# Reading a nanobody interface on a DUF2384 protein

A tryptophan set in a helix, among other aromatic and aliphatic side chains, marks this site on a bacterial DUF2384 domain-containing protein. The binder is a nanobody with three variable loops, CDR1 to CDR3.

Target sequence: MPIAEKNRRAQVALEAFRRLAERWKLRIEDQEVLLATPRRTLYHWAERPESARPDRDKLERISYLLGILGGLAAVYGDNVRADEWLRRPNDAFGGQAPLERMLQGNVGDLAAVRAYVDRFAHVGW

Starting nanobody: QVQLVESGGGLVQPGRSLRLSCAASGYTLSIPLMAWYRQAPGKQRELVASINFKGRTRYADSVKGRFTISRDNGKNTVYLQMNSLKPEDTAVYYCNVPLEGYWGQGTQVTVSS

This is the structural model for those sequences.
């Protein structure tokens, strides 16, 4: 894949993350944790998207988050119920909300929530 | 939070029919993706049928053509019509919203001569 196409895909991913962060009403502190990225860098990427060069870890984190968003949409017919799921305590996560699990900060935490969502969202195809 | 109550199980002879109901509460707009699962003694819980919020349905191969999932939005209820029942259909049947951690007590279906 040409470098220019790789860079465009990274810019699209970062834009999708910003929209997700707005939808989920994520504080900047939360965004720093979810992407393992300081706010100064997040702000720079938003202001200068053509210069953004997120590494593989950041792109993988965004992929997990977008997959969670998509899986919730496949289950719920409205955004309110889908967004409530993220903040509602859940026995599958030891009584924590799924967002609290994701905010523990490791990519494995995002993967765990994504795997849970994928397992059940695929029921509806 | 969604609450789900299964009903309609019972003891029937092979070849007969039963209709299971799943009453959902806590919804005001539409019923989300709903699934029926079953668990026979000594076996793992398996997916039987699902219906999404747009009414699209899916079935396990073992029940295609015999079982029909449907919904009544006016009553917030999902149904599983089970025709041509076989002894292999004997199980506890559960309805569930995928992603929700709640599983009710289920309803027993027993198909025996």
């Amino acid at each position: 894949m040409p470098i220019a196409e790789k860079n465009r895909r990274a810019q699209v991913a970062l834009e999708a993350f910003r929209r997700l962060a707005e939808r989920w009403k994520l504080r900047i502190e939360d965004q720093e944790v979810l992407l393992a990225t300081p706010r100064r860098t997040l702000y720079h990427w938003a202001e200068r998207p053509e210069s953004a060069r997120p590494d593989r870890d950041k792109l993988e984190r965004i992929s997990y988050l977008l997959g969670i968003l998509g899986g919730l949409a496949a289950v719920y017919g409205d955004n309110v119920r889908a967004d409530e799921w993220l903040r509602r305590p859940n026995d599958a996560f030891g009584g924590q909300a799924p967002l609290e699990r994701m905010l523990q900060g490791n990519v494995g935490d995002l993967a765990a929530v994504r795997a849970y969502v994928d397992r059940f969202a695929h029921v509806g195809w | 939070q969604v609450q789900l109550v299964e009903s309609g199980g019972g003891l029937v002879q092979p070849g007969r029919s039963l209709r299971l109901s799943c009453a959902a509460s806590g919804y005001t707009l539409s019923i989300p993706l709903m699934a029926w699962y079953r668990q026979a003694p000594g076996k793992q819980r398996e997916l039987v049928a699902s219906i999404n919020f747009k009414g699209r349905t899916r079935y396990a191969d073992s029940v295609k053509g015999r079982f029909t999932i449907s919904r009544d939005n006016g009553k917030n209820t999902v149904y599983l019509q089970m025709n041509s029942l076989k002894p292999e259909d004997t199980a506890v049947y559960y309805c569930n919203v995928p992603l929700e951690g709640y599983w009710g007590q289920g309803t027993q279906v027993t198909v025996s001569s």

Every structure here is computed, and every outcome is judged from the modelled interface, not measured. Numbering runs sequentially along each chain, without an antibody scheme. All substitutions are in the binder, and each mutant is compared with the parent sequence, the best design so far.

## The target's tail and helical face

What happens on changing arginine 58 to asparagine and valine 97 to threonine?

Prediction: The mutant is far less likely to bind, by the model. In the parent, Arg58 in CDR2 only grazes target Val123 and Gly124, and Val97 in CDR3 grazes target Val75. The mutant cannot be placed reliably, which such light contacts do not explain.

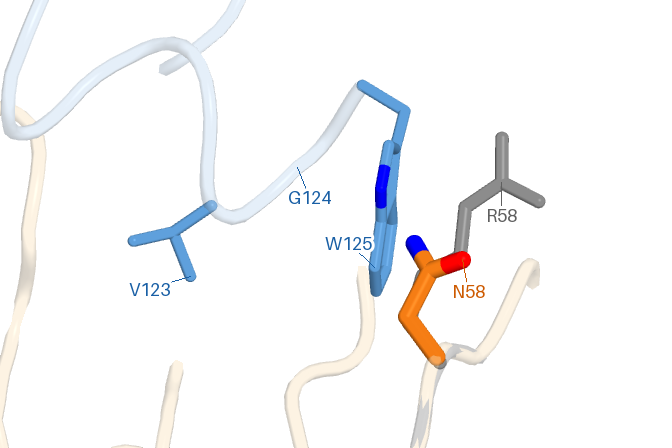
Arginine 58 to asparagine, overlaid on the parent's pose, with the old side chain gray, the new one orange and target Val123, Gly124 and Trp125 blue. Only one of the repeated predictions is pictured each time, with dashes for its possible hydrogen bonds; a bond that most other predictions lack is treated as absent in the text.

How about threonine 57 to alanine with leucine 99 to isoleucine?

Prediction: The model makes binding less likely. Binder Leu99 rests against target Val75, Trp85, Tyr116, Val117 and Phe120, a hydrophobic pocket. Isoleucine keeps most of these and adds target Leu72 and Tyr76, while Ala57 loses a faint touch on target Trp125. The contacts offer no clear cause.

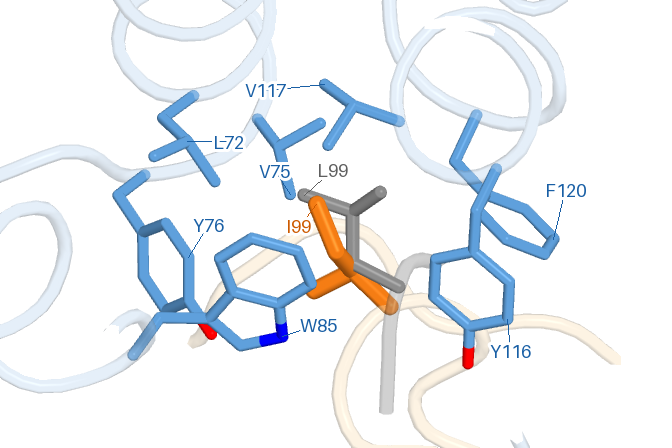
Leucine 99 to isoleucine among target Leu72, Val75, Tyr76, Trp85 and Phe120.

What follows from leucine 29 to glycine and phenylalanine 53 to proline?

Prediction: Binding is about as likely as before, and the parent sequence stays. In CDR1, Gly29 gives up leucine's contact with target Asp78. In CDR2, Pro53 meets target Val75, Tyr76 and Gly77, where phenylalanine meets only Gly77. Loss and gain may cancel.

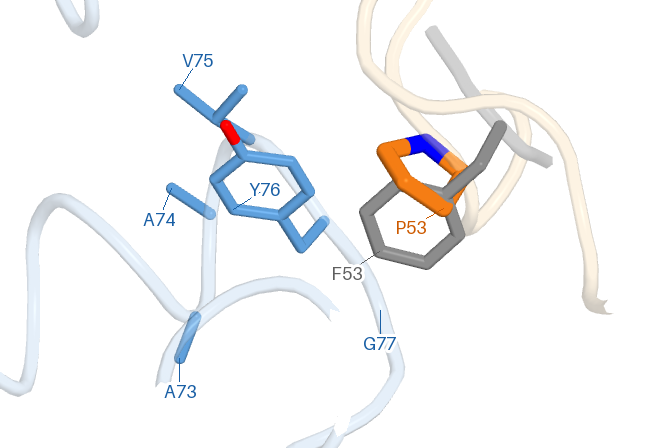
Phenylalanine 53 to proline beside target Val75, Tyr76 and Gly77.

Does it matter if charges are preserved, as in arginine 58 to lysine and glutamate 100 to aspartate?

Prediction: By the model, this mutant is less likely to bind. Like glutamate, Asp100 hydrogen-bonds to target Tyr76 and forms a salt bridge with target Arg88. Lys58 gains contact with target Trp125 and a hydrogen bond to the target's His122 backbone. These contacts leave the decline unexplained.

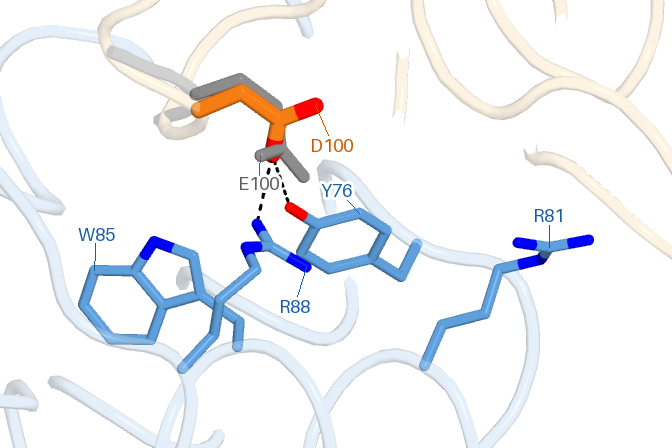
Glutamate 100 to aspartate with target Tyr76, Arg81, Trp85 and Arg88.

What if CDR2 becomes more negative, through lysine 54 to aspartate and arginine 58 to asparagine?

Prediction: Binding becomes less likely in the model. Position 54 has no lasting target contact either way, and Asn58 settles against target Val123. Farther off, binder Leu99 loses its backbone hydrogen bond to target Tyr116, so the cost may be indirect.

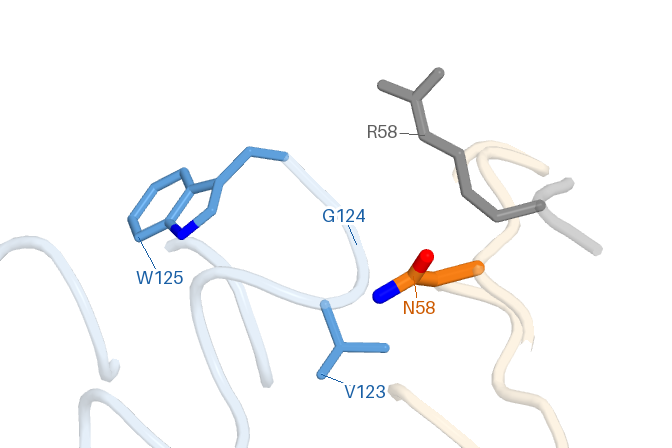
Arginine 58 to asparagine near target Val123, Gly124 and Trp125.

## Around target Val75 and Phe120

How does the binder take leucine 33 to phenylalanine and leucine 99 to arginine?

Prediction: It is much less likely to bind, by the model. The parent's Leu33 lies against target Val75 and Val123 and shares a backbone hydrogen bond with Val75. No dependable pose emerges for the mutant. A ring could crowd that spot, and arginine probably suits the hydrophobic pocket poorly.

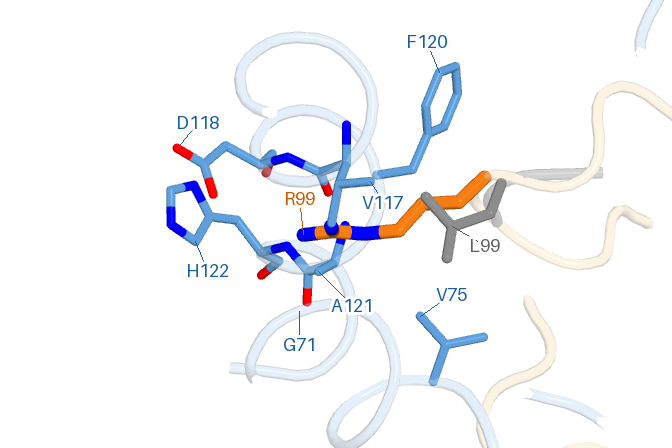
Leucine 99 to arginine, overlaid on the parent's pose, near target Val75, Val117 and Phe120.

What comes of leucine 33 to tyrosine with proline 98 to glycine?

Prediction: The modelled chance of binding falls sharply. The parent's Pro98 contacts target Phe120 and Val123, whereas the mutant's placement is uncertain. Glycine may loosen CDR3, or tyrosine may be too bulky beside target Val75.

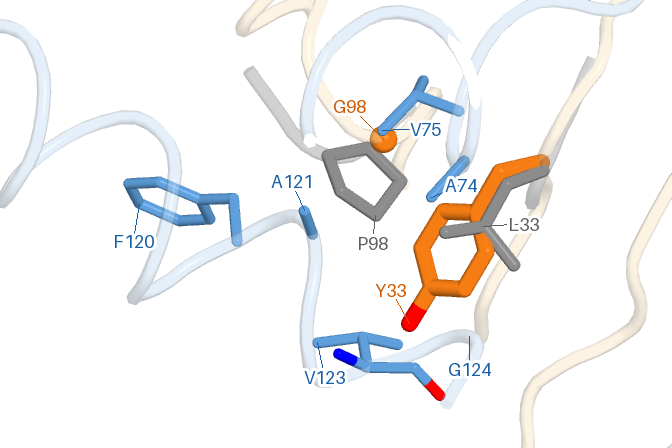
Leucine 33 to tyrosine and proline 98 to glycine, overlaid on the parent's pose, near target Val75, Phe120 and Val123.

And proline 98 to arginine with glutamate 100 to alanine?

Prediction: The model finds binding far less likely and settles on no convincing arrangement. Alanine cannot reproduce glutamate's polar bonds to target Tyr76 and Arg88, and arginine replaces a compact ring beside target Phe120 with a long, charged chain. Either could be responsible.

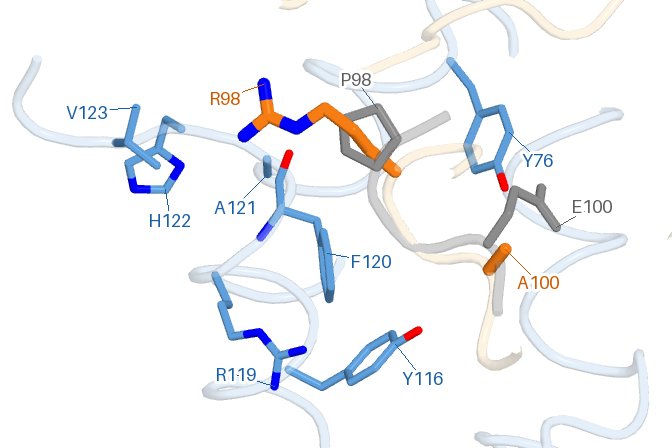
Proline 98 to arginine and glutamate 100 to alanine with target Tyr76, Phe120 and Val123.

## The CDR2 loop and its neighbours

What do phenylalanine 53 to proline and tyrosine 59 to arginine do together?

Prediction: This mutant is more likely to bind, by the model, and becomes the parent sequence. Pro53 again extends contact from target Gly77 to Val75 and Tyr76, while Arg59, unlike tyrosine, brushes target Trp125. Binder Pro32 and Glu100 gain packing against target Val75 and Tyr76, respectively. The earlier Pro53 mutant gains the same packing without improving, so the accompanying substitution seems to matter.

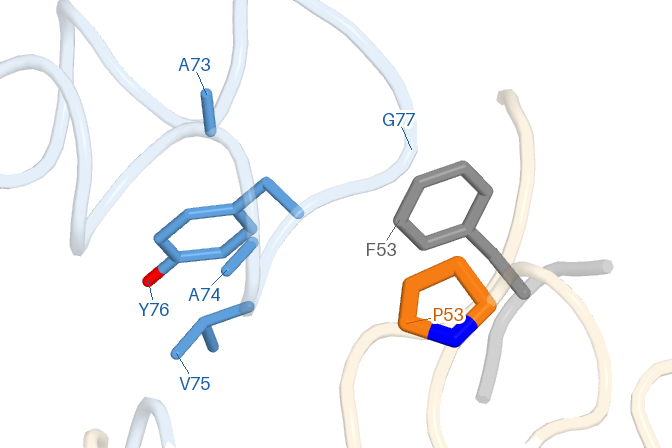
Phenylalanine 53 to proline alongside target Ala73 through Gly77.

Where do arginine 59 to threonine and leucine 99 to aspartate lead?

Prediction: They make binding less likely in the model. Asp99 hydrogen-bonds to target Tyr76 but loses leucine's packing against target Val75, Trp85 and Tyr116, and Thr59 leaves target Trp125. The binder shifts and sheds several CDR1 contacts, perhaps because the pocket accommodates a charge poorly.

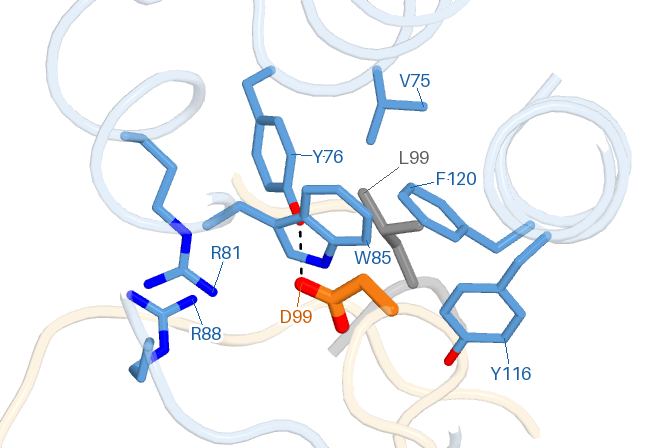
Leucine 99 to aspartate among target Val75, Tyr76, Trp85, Tyr116 and Phe120.

What about leucine 33 to glutamine with arginine 58 to lysine?

Prediction: By the model, binding is far less likely. Gln33 keeps the backbone bond to target Val75 and adds a hydrogen bond to the target's Phe120 backbone, but loses target Val123. Lys58 contacts target Trp125, as arginine does in this parent. The new bond may not repay the lost hydrophobic packing.

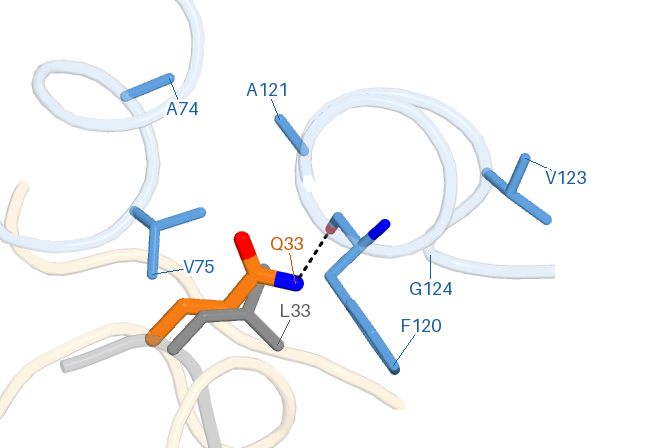
Leucine 33 to glutamine near target Val75, Phe120 and Val123.

How do arginine 58 to leucine and leucine 99 to phenylalanine fare?

Prediction: The model rates this pair less likely to bind. Phe99 additionally reaches target Leu72 and Val117 but loses the backbone bond to target Tyr116. Leu58 trades target Trp125 for His122, and binder Ser50 loses its hydrogen bond to the target's Val123 backbone. A fuller pocket may come at the expense of the surrounding fit.

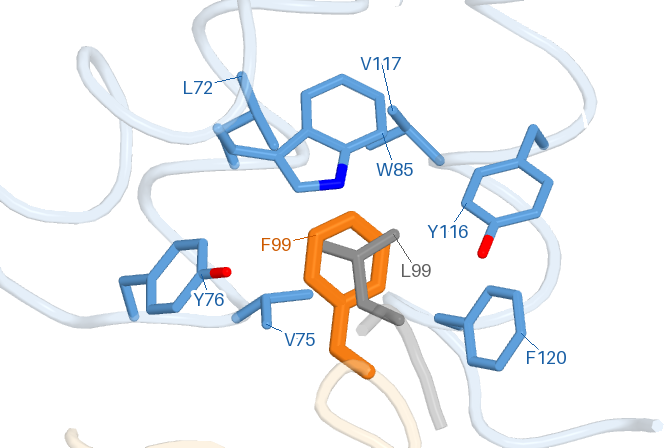
Leucine 99 to phenylalanine among target Leu72, Trp85, Tyr116, Val117 and Phe120.

What if proline moves along CDR3, through proline 98 to leucine and glutamate 100 to proline?

Prediction: Binding is much less likely, and the model yields no trustworthy pose. In this parent, Pro98 meets target Phe120, and Glu100 forms salt bridges with target Arg81 and Arg88. Pro100 cannot supply that charge, and relocating a rigid residue may reshape the loop.

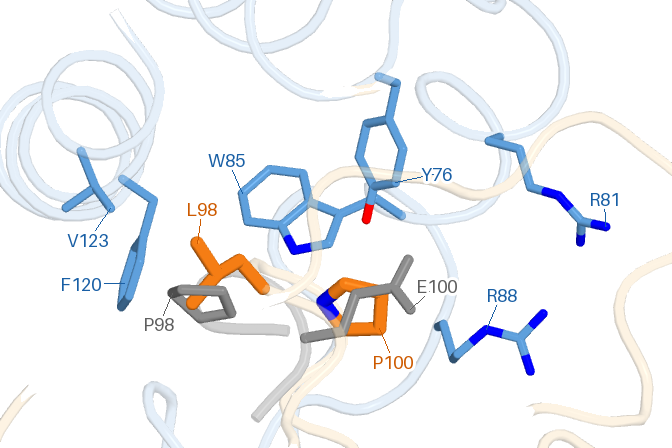
Glutamate 100 to proline and proline 98 to leucine with target Arg81, Arg88 and Phe120.

## From CDR1 across to the target's tail

What is the effect of proline 32 to asparagine and arginine 56 to asparagine?

Prediction: The mutant is far less likely to bind, by the model. Asn32 keeps proline's contact with target Tyr76 but loses Val75, while position 56 makes no steady contact either way. Binder Ile31 gains contacts, but Tyr27 and Leu29 lose theirs, and Glu100 loses its salt bridge to target Arg81. Proline may be holding CDR1 in shape.

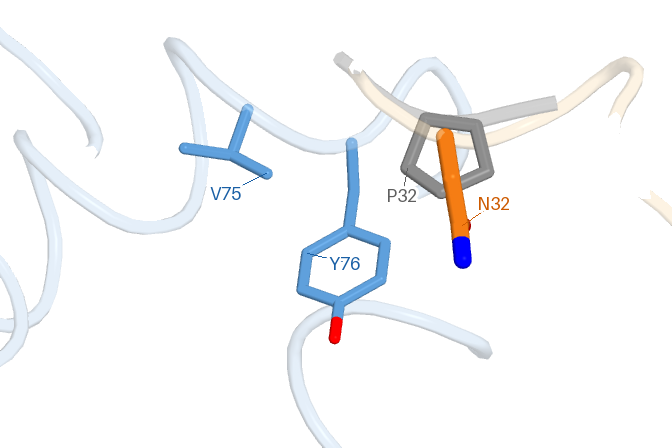
Proline 32 to asparagine beside target Val75 and Tyr76.

What results from leucine 29 to glycine and arginine 56 to serine?

Prediction: The model makes this mutant more likely to bind, and both substitutions enter the parent sequence. Gly29 exchanges packing against target Asp78 for a light touch on target Asn79, and position 56 still has no regular partner. These small changes do not account for the gain.

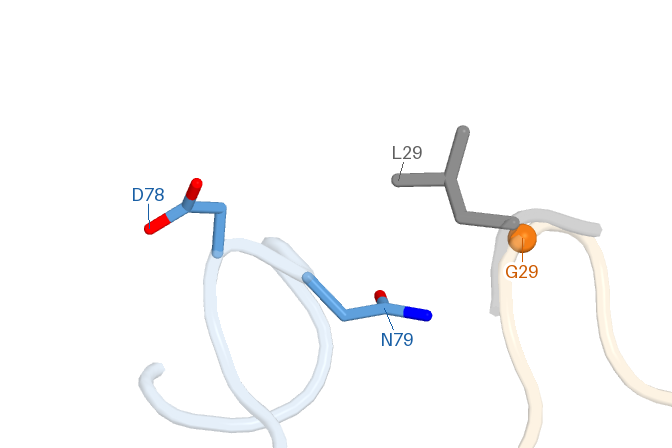
Leucine 29 to glycine near target Asp78 and Asn79.

How about methionine 34 to threonine with arginine 58 to asparagine?

Prediction: The modelled likelihood of binding is essentially unchanged, and the parent sequence stays. Neither residue at CDR1 position 34 steadily engages the target. Asn58 loses target Gly124 but keeps Trp125, which may be enough.

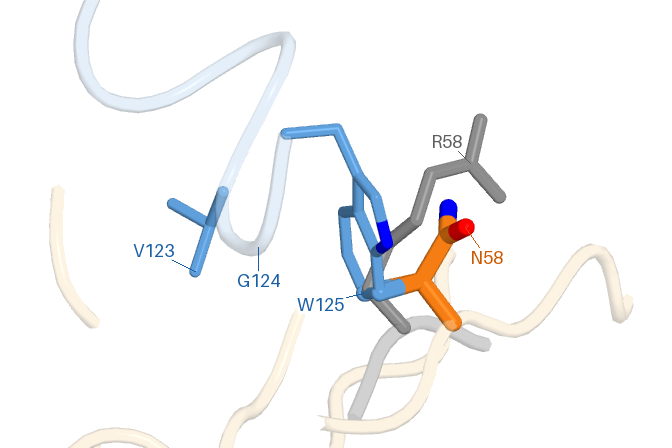
Arginine 58 to asparagine beside target Val123, Gly124 and Trp125.

What happens with proline 98 to leucine and leucine 99 to aspartate?

Prediction: Binding becomes far less likely, by the model. The parent's pair covers target Val123 and the pocket around Trp85 and Phe120, but the mutant has no reliable placement. Losing both rigidity and hydrophobic fit is a plausible cause.

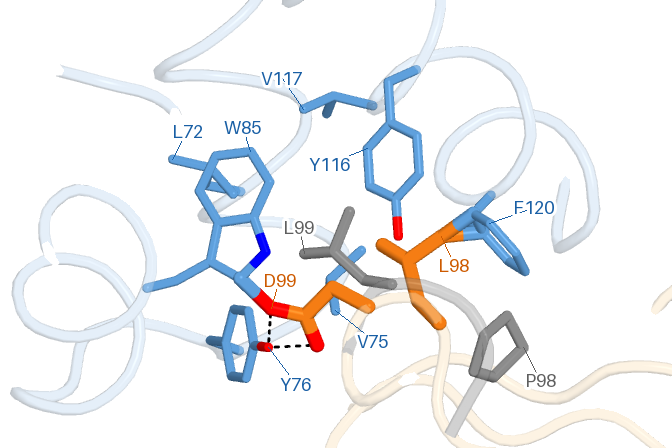
Leucine 99 to aspartate and proline 98 to leucine with target Val75, Trp85, Tyr116 and Phe120.

And arginine 58 to asparagine with arginine 59 to tyrosine?

Prediction: The model judges this mutant much less likely to bind. Asn58 keeps target Trp125 and hydrogen-bonds to the target's Val123 backbone, while Tyr59, like arginine, skims Trp125. Binder Leu33, Leu47 and Ser50 lose packing against the target's tail. Since this parent tolerates Asn58 alongside Thr34, losing Arg59 is the likelier cause.

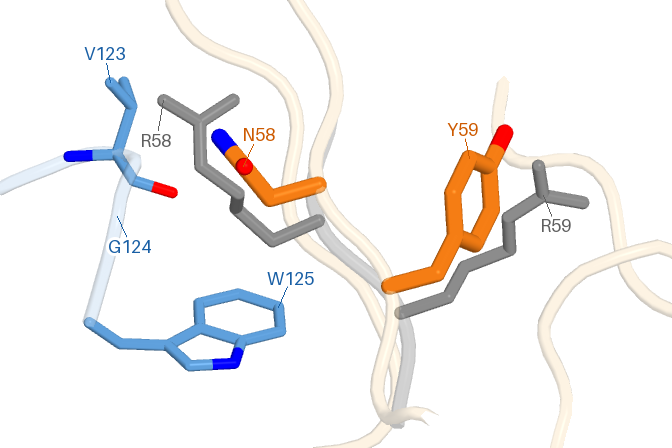
Arginine 58 to asparagine and arginine 59 to tyrosine near target Val123, Gly124 and Trp125.

## The whole interface

The best design overall is: QVQLVESGGGLVQPGRSLRLSCAASGYTGSIPLMAWYRQAPGKQRELVASINPKGSTRRADSVKGRFTISRDNGKNTVYLQMNSLKPEDTAVYYCNVPLEGYWGQGTQVTVSS

It carries leucine 29 to glycine, phenylalanine 53 to proline, arginine 56 to serine and tyrosine 59 to arginine. By the model, it is far more likely to bind than the starting nanobody, though its interface is predicted with only moderate confidence.

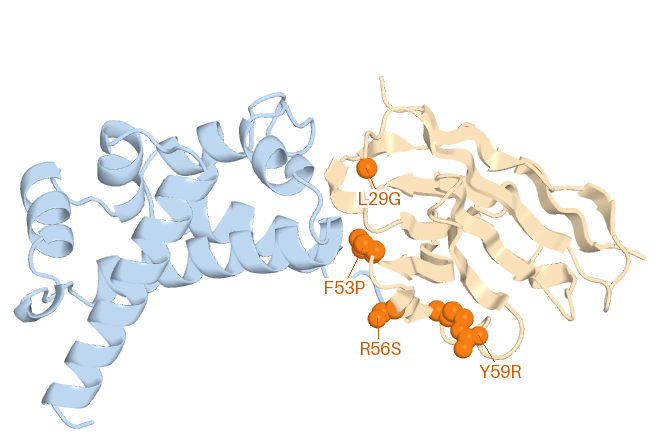
The final complex, with the target pale blue, the binder pale orange and the side chains that differ from the start as orange spheres.

The predictions favor a binder with a hydrophobic centre: Leu99 in the pocket of target Val75, Tyr76, Trp85, Tyr116 and Phe120, and Leu33 against target Val75 and Val123. Around it, they favor compact prolines at binder positions 32, 53 and 98, and Glu100 reaching target Arg81 and Arg88. Binder Leu47, Ser50 and Arg58 hold the target's tail. Arg59 appears useful despite its slight contact, and small residues at 29 and 56 are favored as a pair.

Because every mutant changes two residues, advice on single positions remains an inference. With that caution, the predictions argue against charged or differently shaped side chains at binder position 99, aromatic or polar ones at 33, replacing proline at 32 or 98, and shortening or removing the acid at 100.